Fitting a minibinder to a DUF2007 protein

The surface this binder covers combines a loop carrying neighboring phenylalanines with strands bearing charged and hydrophobic side chains. It belongs to a DUF2007 domain-containing protein from Flavonifractor.

The target sequence, possibly one domain of that protein: MSSIPFFARRRLCSTFNAQEVGQLRAALLGAGVEFVIQQDRQNGSFFGIGLQLVPPSVEYIIYVHEDDFELAQAALRGTLN

The starting binder, a helical design of 67 residues: SYRMVKRISEAILRQAFAQGGSPGILEAARDPILRLIRLVPASQRAALKRELNAAYERELRAFRARQ

A model of the two together, with the target as the first chain:
């Protein structure tokens, strides 16, 4: 277990694109930056009738240790070319 | 005081999980707790953070067990 403590985490970025998560993961691994990825499921609903007009989606949120934030940002600048 | 800040911070964590425990809700809870931590002497902040990280993990485990 090499998790970042909750009170030391800083949000680096997020995406709804699962393929992009792989690219971000590779960049952070290449830079030697530890990270945590969490999913935040977005439920669709419509005006109290429970009918979904928009399909559910998943936001992937990437966190790093606050001490690594600037290094992590630099690593991402090379990835999203 | 250390004990008071810890008690309040733990209550904030419990409420965040009761509200659904999503990443957004937990992030919103983290900021007030970080501010409360600054009310204790600097020499005690690392220990308080360790205890609150443990409290977070306990609450997360309980939350997952209810899913």
């Amino acid at each position: 277990m090499s998790s970042i403590p909750f009170f030391a985490r800083r949000r680096l970025c997020s995406t709804f694109n699962a393929q992009e998560v792989g690219q971000l993961r590779a960049a952070l691994l290449g830079a030697g930056v530890e990270f945590v990825i969490q999913q935040d499921r977005q439920n669709g609903s419509f005006f109290g009738i429970g009918l979904q007009l928009v399909p559910p989606s998943v936001e992937y949120i990437i966190y790093v240790h606050e001490d690594d934030f600037e290094l992590a940002q630099a690593a991402l600048r090379g990835t999203l070319n | 005081s250390y004990r008071m800040v810890k008690r309040i911070s733990e209550a904030i964590l419990r409420q965040a999980f009761a509200q659904g425990g999503s990443p957004g809700i937990l992030e919103a809870a983290r900021d007030p707790i970080l501010r409360l931590i600054r009310l204790v002497p600097a020499s005690q902040r690392a220990a308080l953070k360790r205890e609150l990280n443990a409290a977070y993990e306990r609450e997360l485990r309980a939350f997952r067990a209810r899913q």

Every structure and outcome here comes from computational prediction, with nothing measured at the bench. Swaps are always in the binder, and each trial is compared with the best design so far, called the reference.

Problem: What happens with L34I in helix 2 and Y56I in helix 3?

Solution: The design ranks far worse. In the reference, L34 rests against target F7 and Y56 against target F6, but the variant cannot be placed reliably. Isoleucine branches near the backbone and may fit these rings poorly, though either swap could be responsible.

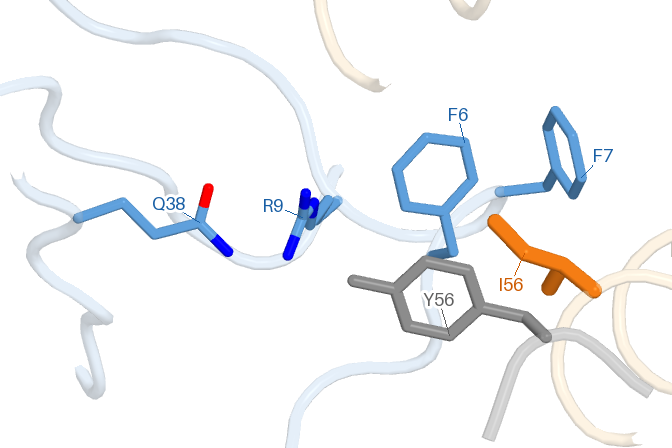
Y56I is shown near target F6, F7, R9 and Q38, with the old side chain gray, the new one orange and target residues blue. These views use one predicted model apiece and draw its polar contacts as dashes; the text goes by what most predictions agree on, which may be fewer bonds.

Problem: How do E27D and R30Q, both in helix 2, fare together?

Solution: Predicted binding is stronger, and this becomes the reference. The shorter D27 keeps a hydrogen bond and close contact with target Y63, while its salt bridge moves from target R11 to R9. Q30 lies against target F6 and F7 as the arginine does, and adds hydrogen bonds to the backbone of F6 and R9. A neutral amide may suit this positively charged neighborhood, but the gain belongs to the pair.

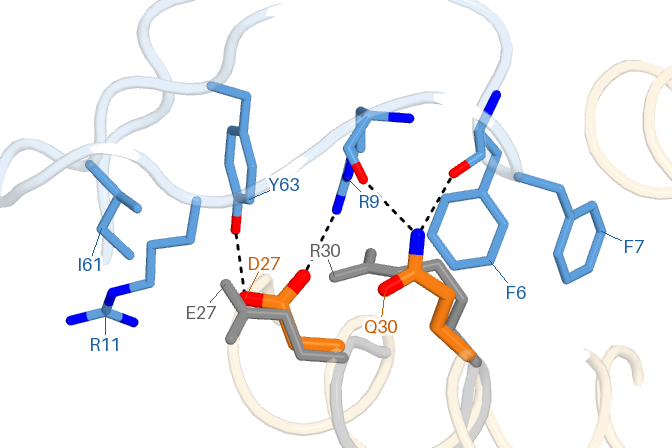
R30Q and E27D appear with target F6, F7, R9, R11, I61 and Y63.

Problem: What follows from L13V in helix 1 and L26I in helix 2?

Solution: The pair is predicted to be very damaging. L13 normally touches target F7 and L26 target F6, and after the swaps no dependable complex emerges. Both replacements are hydrophobic, which suggests that reach and shape also matter.

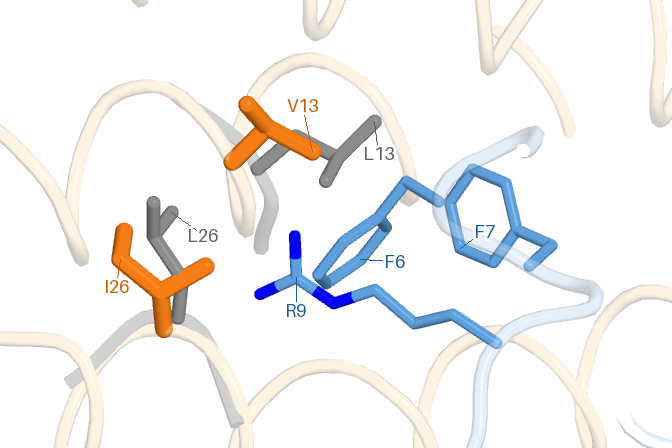
L26I and L13V are drawn with target F6, F7 and R9.

Problem: What does A47R do in helix 3?

Solution: It is predicted to be harmless but brings no gain, so the reference keeps A47. Neither side chain makes a lasting contact with the target, which probably explains the indifference.

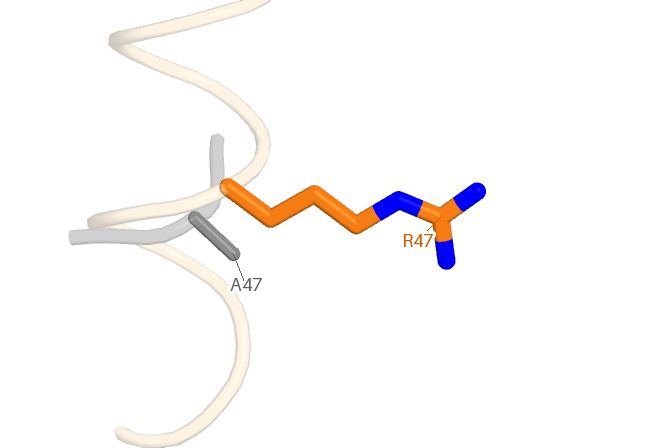
A47R is shown with no target residue close enough to draw.

Problem: How does the design respond to N53S in helix 3?

Solution: Predicted binding is much weaker. N53 sits against target P5 and F7 and hydrogen bonds to the backbone of F6 and F7. Serine retains the P5 contact and the bond to F7, but loses the F6 bond and the packing against F7. It seems too short to replace the amide, and a new salt bridge from binder K49 to target E66 does not compensate.

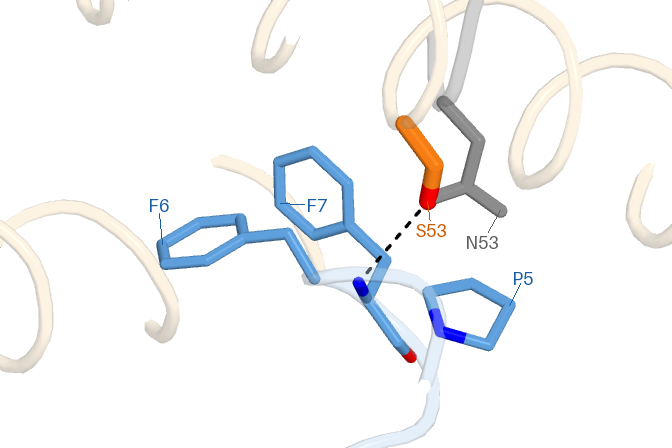
N53S appears beside target P5, F6 and F7.

Problem: Where does D27E, combined with A42P in helix 3, rank?

Solution: It ranks worse. Glutamate keeps the contacts with target Y63 but moves the salt bridge from target R9 back to R11. Binder position 42 has no consistent target contact either way. Aspartate may offer better geometry, or proline may disturb the helix.

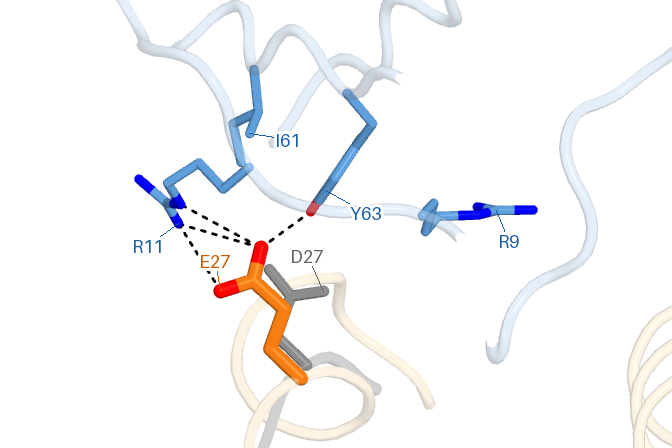
D27E is drawn with target R9, R11, I61 and Y63.

Problem: What is the effect of L52A and N53A in helix 3?

Solution: They are expected to hurt badly, and the binder's position becomes uncertain. The alanines remove both the leucine that meets target F7 and the amide that bonds to the loop's backbone. This agrees with N53S, without showing how much L52 contributes.

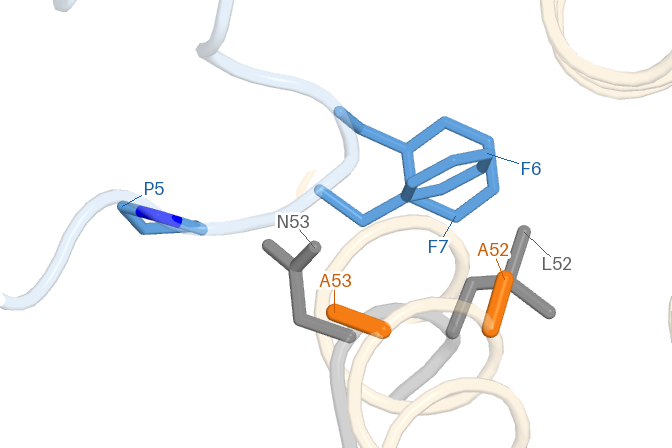
N53A and L52A are shown with target P5, F6 and F7.

Problem: How do L13I and D27F compare with the reference?

Solution: They rank far worse. I13 preserves the contact with target F7. F27 leans on target R11 and Y63, but cannot form the salt bridge to R9 or the hydrogen bond to Y63. Losing those polar links is the likelier cause, although it is not isolated.

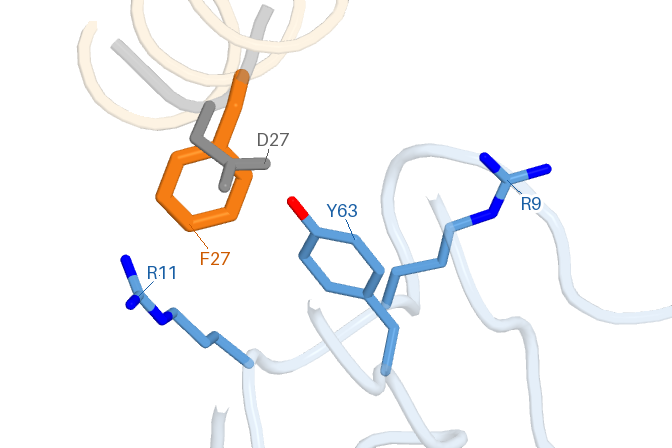
D27F appears among target R9, R11 and Y63.

Problem: What comes of P23F and Q30W in helix 2?

Solution: Much weaker binding is predicted, with no trustworthy arrangement of the complex. In the reference, P23 nestles against target D40 and I61, and Q30 bonds to the target backbone. Large rings may crowd these sites, and tryptophan lacks glutamine's amide.

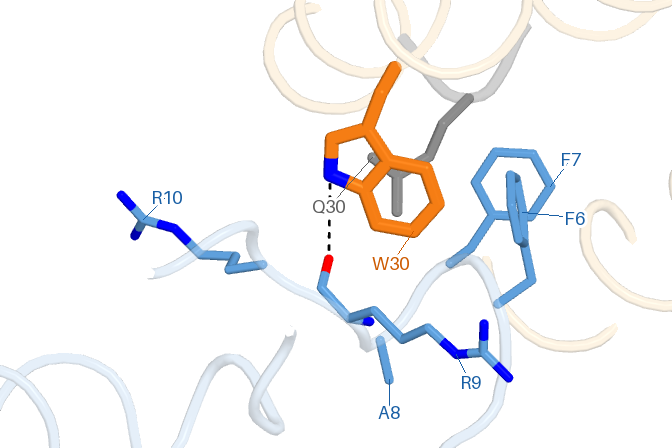
Q30W is drawn near target F6, F7, A8, R9 and R10.

Problem: What does Y56F do on its own?

Solution: It is predicted to be tolerated, ranking about level, and Y56 stays. Either ring lies against target F6, so the tyrosine hydroxyl appears dispensable.

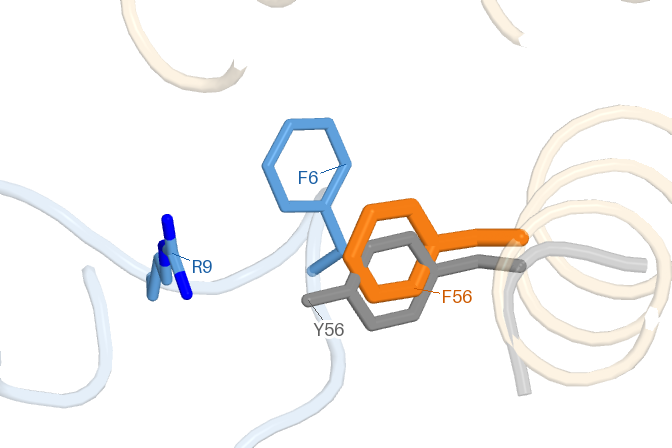
Y56F is shown beside target F6 and R9.

Problem: How does L26I fare alongside N53H?

Solution: The combination is predicted to be very harmful and yields no convincing placement. It alters both the leucine touching target F6 and the asparagine bonded to that loop. Histidine may not reproduce the amide's geometry, but L26I also appears in an earlier large loss, so the cause remains open.

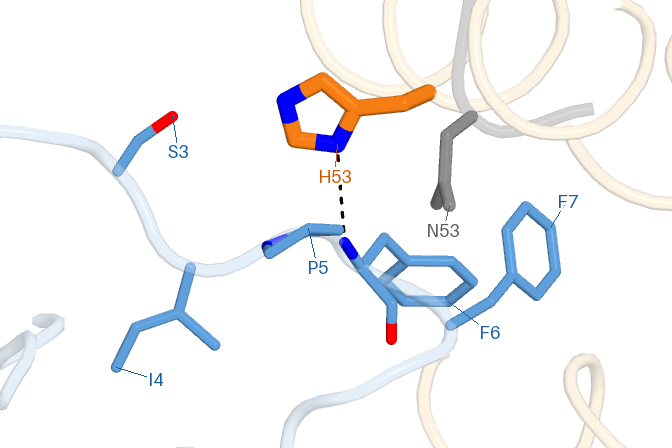
N53H appears with target S3, I4, P5, F6 and F7.

Problem: What results from P32R in helix 2 and R64E in helix 3?

Solution: They are predicted to be advantageous, and both enter the reference. Neither position keeps contact with the target before or after, so contacts do not explain the gain. Removing a proline might steady the helix, but that is conjecture.

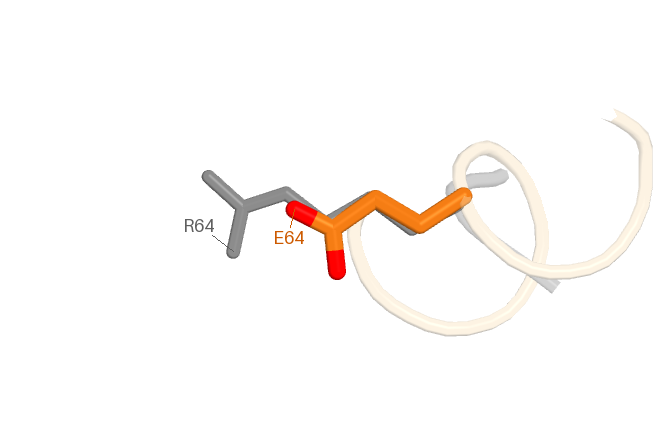
R64E is shown with no target residue near enough to include.

Problem: What happens when L13K accompanies L26G?

Solution: The design ranks far worse, and its docking is unresolved. Lysine puts a charge where L13 meets target F7, while glycine removes the side chain that meets target F6. Either could spoil the hydrophobic seat for these rings.

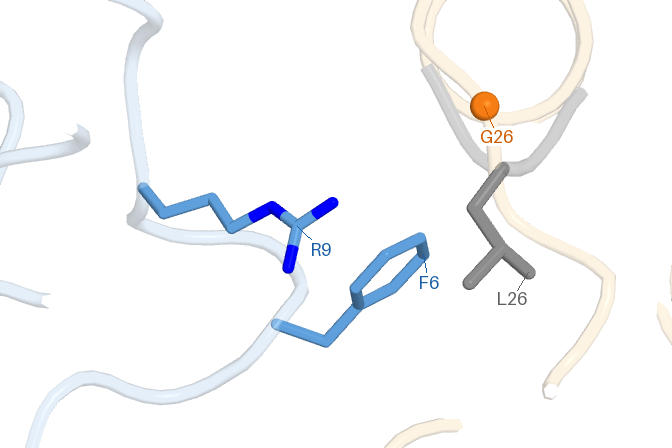
L26G is laid onto the earlier design's pose, beside target F6 and R9.

Problem: How does S22R, in the loop before helix 2, affect the design?

Solution: It is expected to help, and is carried forward. Serine only grazes target D40, whereas arginine forms a salt bridge with it. The longer, positive side chain plausibly makes use of an acid that serine can hardly reach.

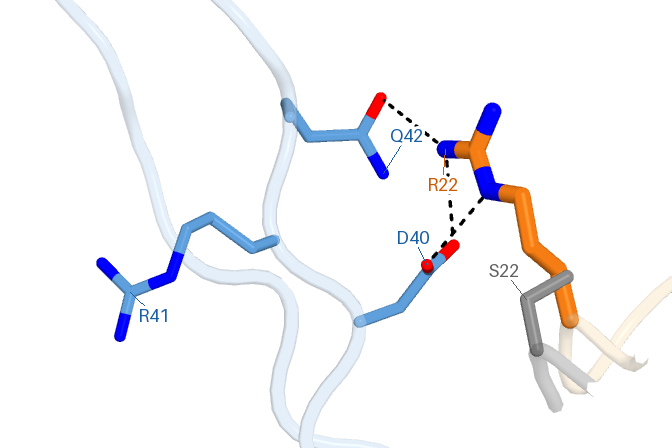
S22R is drawn with target D40, R41 and Q42.

Problem: What do L34F and L52V do together?

Solution: Predicted binding is far weaker, and no reliable binding mode is found. Both leucines contact target F7 in the reference. Enlarging one and shortening the other may distort the pocket around that ring.

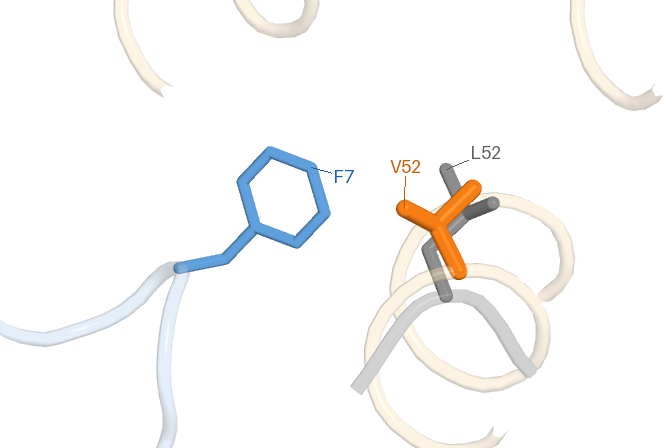
L52V appears next to target F7.

Problem: How does D27Y rank as a single swap?

Solution: It ranks far worse. In the current reference, D27 forms salt bridges with both target R9 and R11 and hydrogen bonds to Y63. Tyrosine touches target F6, R9 and Y63 and hydrogen bonds to R9, but lacks the charge. Binder P23 also loses its contacts with target D40 and I61, suggesting that the ring shifts the binder. A salt bridge from binder K49 to target E66 again fails to make up the difference.

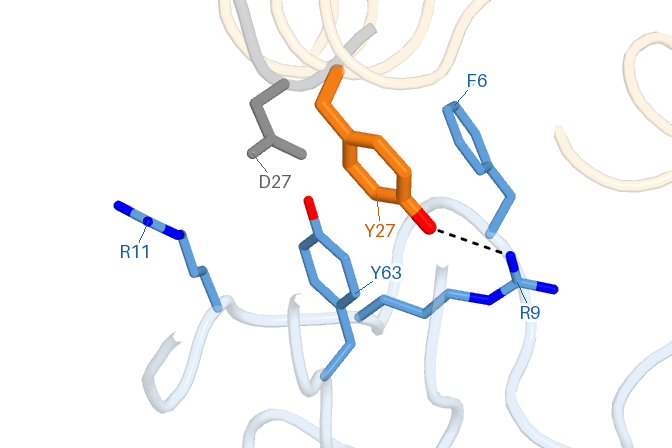
D27Y is shown among target F6, R9, R11 and Y63.

Problem: What about D27V at the same position?

Solution: It is predicted to be highly damaging. Valine merely brushes target Y63, losing aspartate's salt bridges and hydrogen bond. Since a small side chain also fares badly, bulk alone is unlikely to explain the losses at this position.

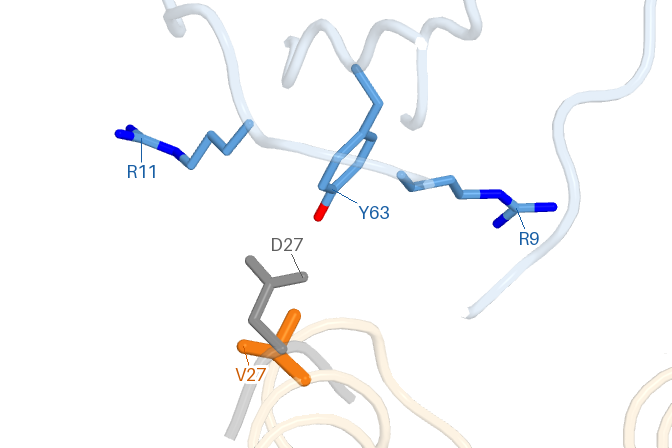
D27V is drawn with target R9, R11 and Y63.

The best design carries S22R, E27D, R30Q, P32R and R64E. It ranks far better than the start, and its interface is predicted with confidence.

Its sequence: SYRMVKRISEAILRQAFAQGGRPGILDAAQDRILRLIRLVPASQRAALKRELNAAYERELRAFEARQ

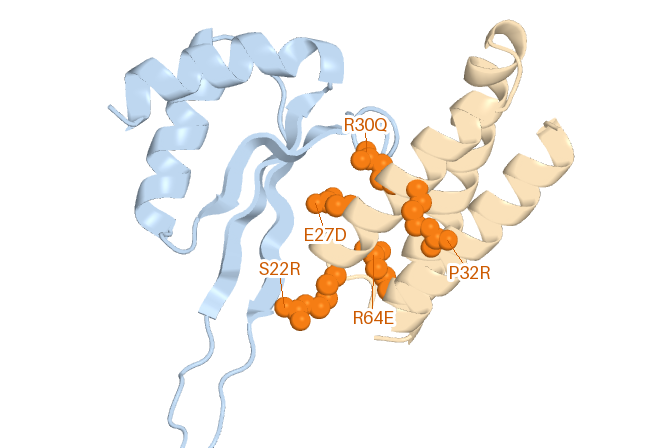
The whole final complex shows the target in pale blue and the binder in pale orange, with side chains that differ from the start as orange spheres.

The predictions favor a closely fitted hydrophobic seat for the target's loop, with binder L13, I33, L34 and L52 around target F7, and binder L26 and a tyrosine or phenylalanine at 56 against target F6. They also favor amides at binder positions 30 and 53 that bond to the target backbone, with the clearest evidence for N53. Over the strands, the preferred binder has aspartate at 27 for target R9, R11 and Y63, arginine at 22 for target D40, and the compact P23 against target D40 and I61.

The same predictions argue against aromatic or nonpolar residues at binder position 27 and against shortening N53. On the evidence of paired swaps only, they also discourage reshaping the interface leucines or placing large rings at 23 and 30.